Target, competence protein ComEA from Thiohalophilus: MKKLIQTLVLTLSMLSAGFAFAEPVNINSATAAELSANINGVGQKKAEAIIKYREEHGPFKQIEDLMKVQGVGPGIFAKNRENLKLASKQAALGHEE

Starting binder, an 87-residue minibinder: SKELERLIAIRVLKILIIAVKDALRERKKSIEMDIGTLRNLEAQGREEDREVRRKLREQIRAKKANYDALAAHLDFLIAEYMEALNQ

The predicted pose of the binder on its target:
Amino acid sequence: MKKLIQTLVLTLSMLSAGFAFAEPVNINSATAAELSANINGVGQKKAEAIIKYREEHGPFKQIEDLMKVQGVGPGIFAKNRENLKLASKQAALGHEE
Amino acid sequence: SKELERLIAIRVLKILIIAVKDALRERKKSIEMDIGTLRNLEAQGREEDREVRRKLREQIRAKKANYDALAAHLDFLIAEYMEALNQ
């Protein structure tokens, strides 16, 4: 039983490790290159659609609004949720911009 | 009992094998997408994207290593599953 529990814990740890590779991305300020590099499932065309959406509708007010962009559905959103943000840490710390 | 523990192990290992196979499939797709993104950025060759390209290359390398480790772990799970079946 102890060996099985150790195997289960190791396996769950390795399954969760995949979420550590993407850098957080600010969906309101990121370039098309940054969006396509850092959002899993988002290539050149979807990155351009995200930018067009935020230019037409204003900045995203919550990360869930990313799903309003054509081609970005619940699957892509769920994969990336923990790596999406609306503001940079520097802006959040009151650094001028 | 030991027989009950063996039957539980067979069931748990089978579930883990399925989950790991699914994870490997998804990680392979993620790597392939990153490679495509990198190729596109390299074709554009923009100086302002130089750090994005460098970080993406590092990310691809890290994802491949992670994929290989999980694939090796799948081999281990299959061996443990087969051992449990043979007892």

In the starting model, the binder's two helices lay against the target's largely hydrophobic N-terminal stretch, from Met1 to Leu15. Further contacts reached target residues Phe21, Glu23, Ala33, Ser36, Ala37, Gly41 and Gln44. All structures and binding effects described here were computed, and none was tested experimentally. Mutations always refer to the binder, and each step was made on, and compared with, the best design so far.

The first step, Glu5Asp, was predicted to be neutral for binding. Position 5, near the start of helix 1, rested against target Met1 with either acidic side chain, so the extra length of glutamate appeared dispensable. The mutation was not kept.

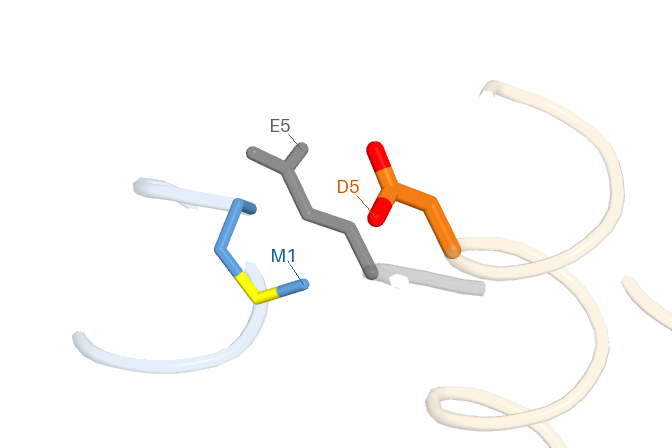
Glu5Asp beside target Met1, with the old side chain in gray, the new one in orange and target residues in blue. Here and below, any dashes link polar atoms that lie close in one sampled model; the description keeps to bonds found in a majority of the models.

The Glu5Tyr mutation also spared predicted affinity. The aromatic ring leaned on target Met1 as glutamate had, suggesting that this contact at the end of the chain cared little about size or charge. Glu5 was retained.

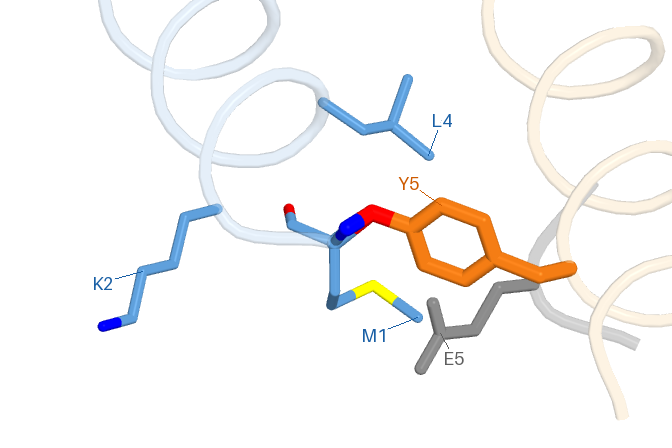
Glu5Tyr with target Met1, Lys2 and Leu4.

Ile8Val rendered the modeled binder no more or less sticky. Both side chains only grazed target Leu4 from helix 1, so removing one carbon probably cost little buried surface. Ile8 stayed.

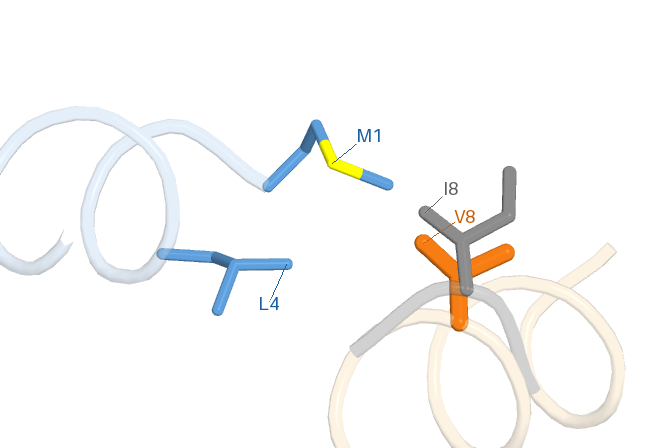
Ile8Val with target Met1 and Leu4.

Next came Asp49Tyr + Gln59Asp, which improved predicted binding and became the best design so far. The binder shifted on the target. Asp49, in the loop between the helices, had touched target Ala33, whereas Tyr49 lay against Met67 and Pro74, a nonpolar surface suited to a ring. In helix 2, Gln59 had contacted target Phe21 and hydrogen-bonded to the Ala37 backbone; Asp59 instead formed a salt bridge with Arg81, although near the like-charged Glu82.

Binder Met33, Thr37 and Leu41 left their former partners. Binder Asp34 also paired with target Arg81, again close to Glu82, and binder Asn40 hydrogen-bonded to target Glu64. With two mutations and a new pose, the gain could not be assigned to either alone.

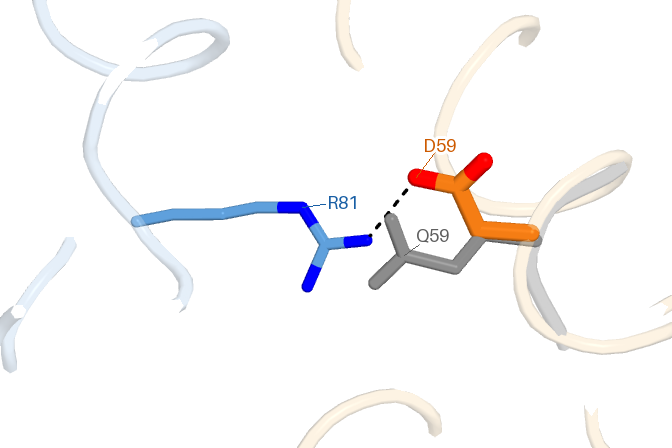
Gln59Asp with target Arg81, with the old binder laid onto the new pose.

Benchmarked against this design, Asp59Tyr ranked lower for predicted binding and was dropped. The salt bridge to target Arg81 disappeared, and the tyrosine merely brushed Ala78. The charge pair was apparently worth more than any relief from repulsion by Glu82.

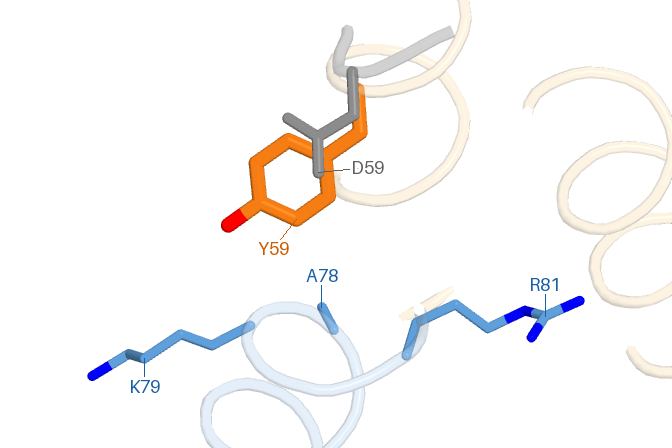
Asp59Tyr with target Ala78, Lys79 and Arg81.

Predicted affinity for Glu5Ala + Arg27Lys stayed about the same, and the pair was not adopted. Ala5 kept only a faint contact with target Met1. Arg27, in helix 1, had hydrogen-bonded to the backbone of target Met14, Leu15 and Ala17, whereas lysine, with fewer donor groups, found no stable partner. Binder Val20 also lost touch with target Leu15. The contacts did not explain why these losses cost so little.

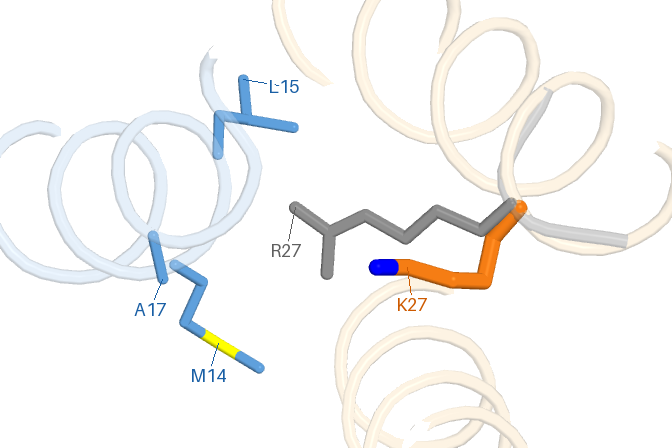
Arg27Lys with target Met14, Leu15 and Ala17.

Leu16His + Thr37Arg was predicted to be strongly destabilizing for binding and was discarded. In helix 1, Leu16 had sat against target Leu8 and Thr11, and Thr37 against Glu64 and Phe77. The variant could not be placed reliably on the target, so its contacts were unknown. A polar histidine on a hydrophobic face, a long charged arginine beside Phe77, or both may have been responsible.

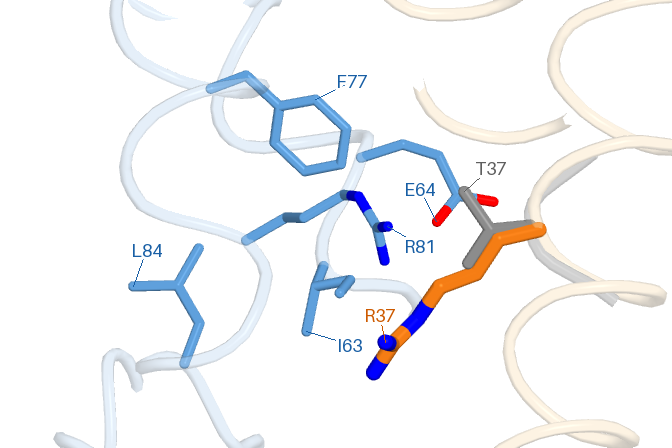
Thr37Arg with target Ile63, Glu64, Phe77, Arg81 and Leu84, with the variant laid onto the earlier design's pose.

The Leu56Trp mutation compromised predicted affinity and was not kept. Leu56, in helix 2, had rested on target Arg81. The indole additionally reached Ile63 and Phe77, and binder Asp59 packed against Arg81. These added contacts did not account for the decline, although so large a ring may have crowded the site.

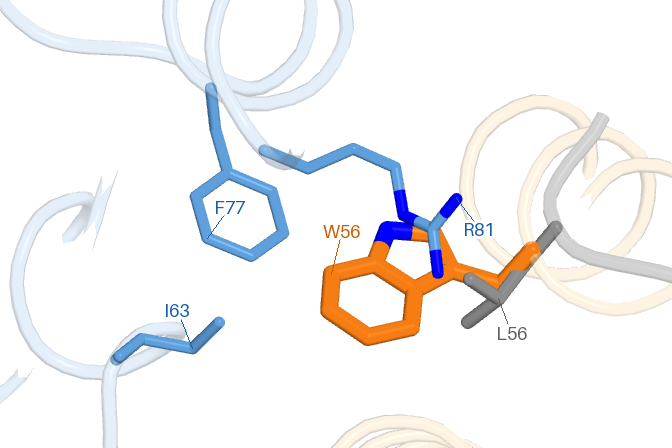
Leu56Trp with target Ile63, Phe77 and Arg81.

Ala9Val left the modeled binder about as sticky as before. From helix 1, valine met target Leu4 just as alanine had and reached no new partner, so Ala9 remained.

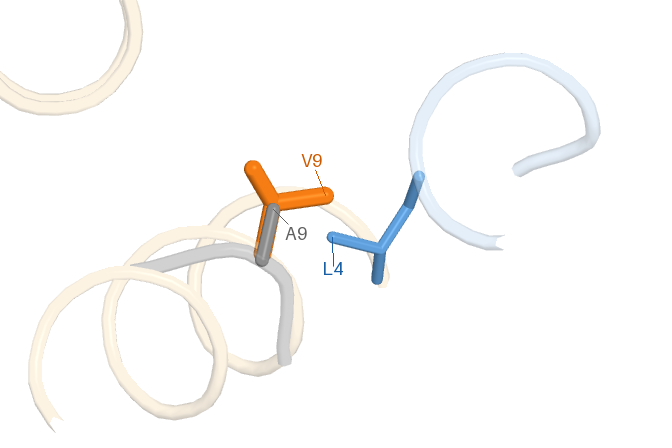
Ala9Val with target Leu4.

Ala69Gln, in helix 2, likewise left predicted binding alone. The longer side chain turned a glancing contact with target Met14 into a fuller one, but a polar amide probably gained little from lying against methionine. It was not carried forward.

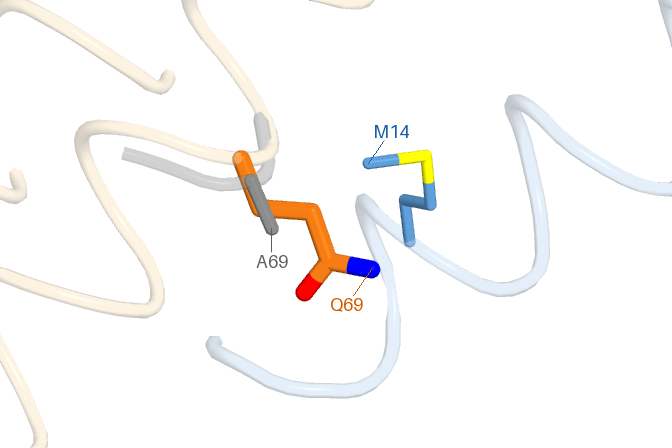
Ala69Gln with target Met14.

Against the best design so far, Leu13Phe ranked about equally for predicted binding. The ring preserved the contact between helix 1 and target Leu4 and extended it to Thr7, while binder Val20 came away from target Leu15. Gain and loss may have canceled, and Leu13 was retained.

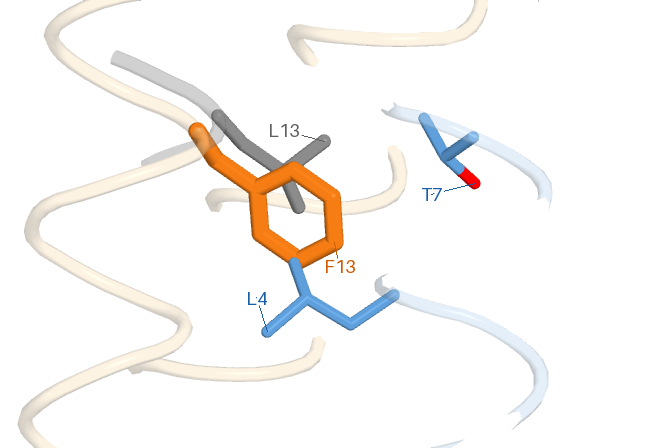
Leu13Phe with target Leu4 and Thr7.

Predicted affinity for Asp34Tyr went down, and the mutation was rejected. In helix 1, aspartate had formed a salt bridge with target Arg81 while sitting near Glu82. Tyrosine lay against both and hydrogen-bonded to the side chain and backbone of Glu82. Binder Ser30 gained a hydrogen bond to Glu82, and binder Met33 and Thr37 engaged Arg81. However, binder Leu56 and Asp59 both lost Arg81. The new contacts apparently could not compensate for leaving this arginine without either salt bridge.

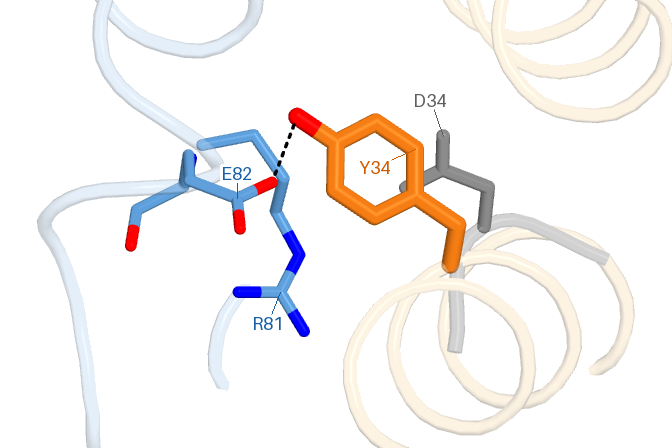
Asp34Tyr with target Arg81 and Glu82.

Val20Leu + Leu56Tyr was computed to be strongly destabilizing for binding and was set aside. Leu20, in helix 1, still met target Leu15, and Tyr56 stayed on Arg81 while adding a hydrogen bond to Glu64. Binder Asn40 lost its own hydrogen bond to Glu64, binder Leu41 lost contact with that residue, and binder Arg27 released the target Met14 backbone. The outcome was consistent with position 56 tolerating aromatic bulk poorly, but Val20Leu could also have contributed.

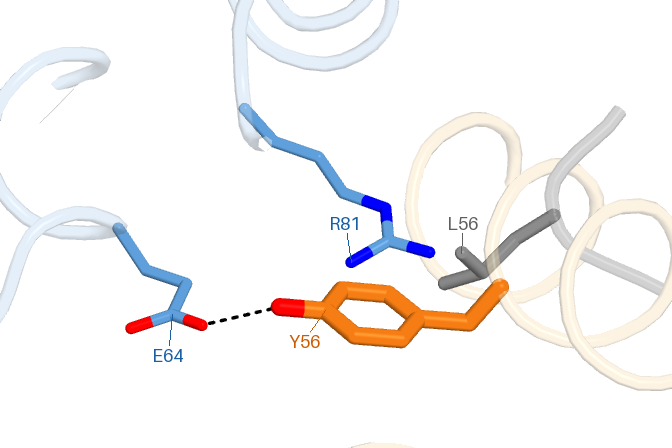
Leu56Tyr with target Glu64 and Arg81.

The Val52Leu mutation boosted predicted affinity and gave the new best design so far. Val52, early in helix 2, had touched target Pro74 and Phe77. Leucine kept Phe77 and exchanged Pro74 for Met67 and Ala78, and binder Thr37 gained a hydrogen bond to target Glu64. The longer aliphatic side chain probably filled this hydrophobic patch more completely.

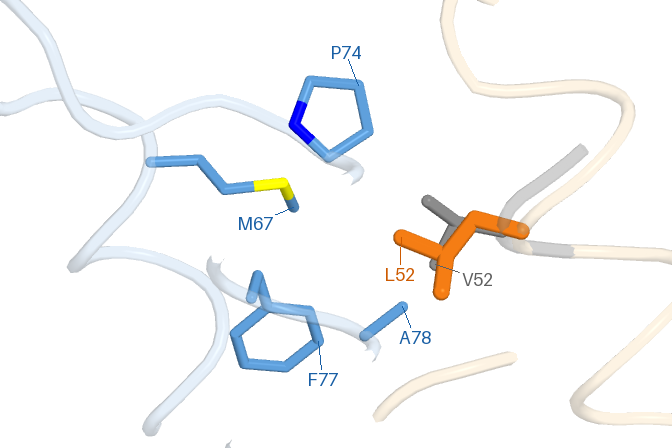
Val52Leu with target Met67, Pro74, Phe77 and Ala78.

Asp59Tyr, repeated with Leu52 in place, rendered the modeled binder far less sticky and was again dropped. This time the ring lay against target Arg81, but the salt bridge was still lost. Both results suggested that position 59 needed a negative charge more than additional surface.

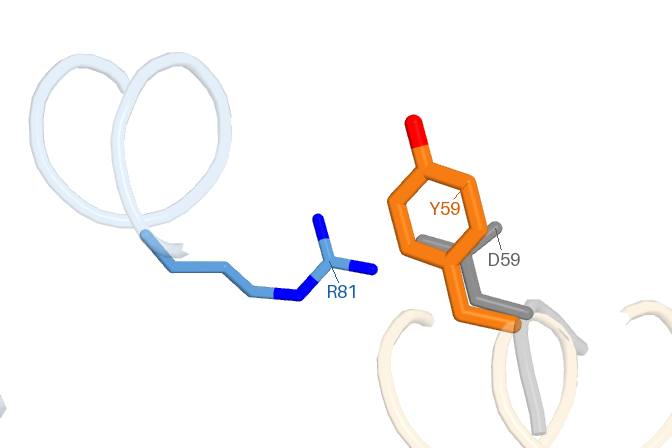
Asp59Tyr with target Arg81.

Lys63His, further along helix 2, worsened predicted binding, so Lys63 stayed. Lysine had formed a salt bridge with target Glu82 despite lying near the positive Arg81. Histidine, shorter and mostly uncharged, avoided that repulsion but offered Glu82 only a hydrogen bond, apparently a poor trade.

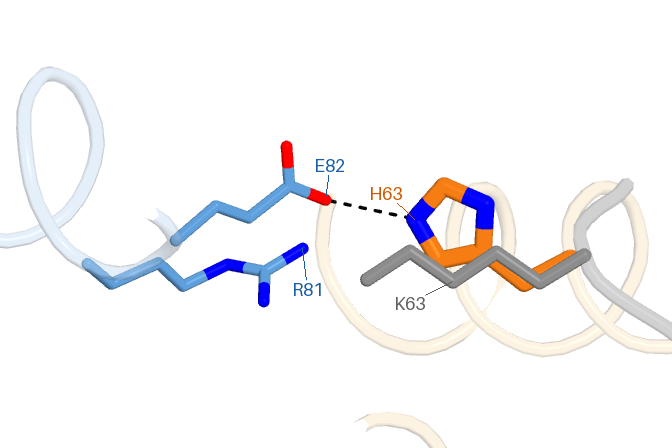
Lys63His with target Arg81 and Glu82.

Compared with the best design so far, Thr37Ile ranked higher for predicted binding and was kept. Threonine had contacted target Glu64 and Phe77 and hydrogen-bonded to Glu64. Isoleucine gave up that bond but kept both neighbors and added Ile63. Binder Ser30 gained a hydrogen bond to target Glu82 and binder Met33 settled against Arg81 and Glu82, while binder Leu41 left Glu64. Covering Ile63 and Phe77 with a branched nonpolar side chain appeared to outweigh the lost hydrogen bond.

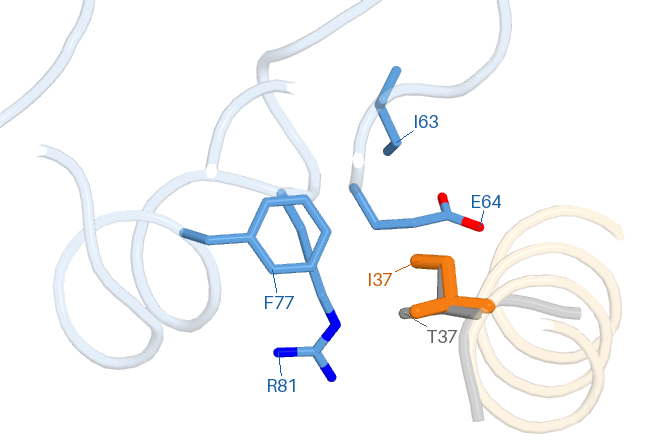
Thr37Ile with target Ile63, Glu64, Phe77 and Arg81.

The best design overall carried Thr37Ile + Asp49Tyr + Val52Leu + Gln59Asp. Its predicted binding was far better than that of the starting binder, and its interface was modeled with confidence.

Final binder: SKELERLIAIRVLKILIIAVKDALRERKKSIEMDIGILRNLEAQGREEYRELRRKLREDIRAKKANYDALAAHLDFLIAEYMEALNQ

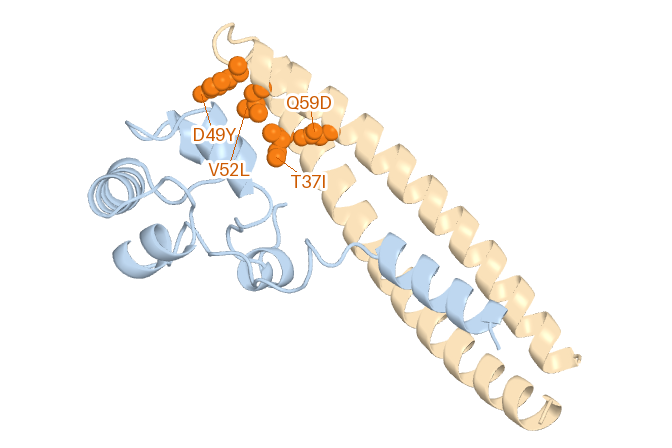
The whole final complex, with the target in pale blue, the binder in pale orange and side chains that differ from the start as orange spheres.

The predictions favored a binder that covered the hydrophobic patch formed by target Ile63, Met67, Pro74, Phe77 and Ala78. Medium-sized aliphatic side chains suited it, with isoleucine at binder position 37 and leucine at 52. Tyr49 covered Met67 and Pro74, although its contribution was never isolated. Beside this patch, the models favored complementary charges: binder Asp34 and Asp59 for target Arg81, and binder Lys63 for target Glu82, with binder Leu56 resting on Arg81.

The target's N-terminal helix supplied a second surface, held by binder Val12, Leu13, Leu16, Val20, Leu70 and His73, with Arg27 bonding to its backbone and Glu80 pairing with target Lys3. The substitutions tried along it at binder positions 5, 8, 9, 13 and 69 made little predicted difference.

The predictions argued against replacing the salt-bridging residues at 34, 59 or 63 with rings, and against aromatic bulk at 56, even where contacts were added. They also disfavored histidine at 16 together with arginine at 37. Overall, they favored well-fitting nonpolar side chains on the hydrophobic patch, with the charge pairs at its edge left intact.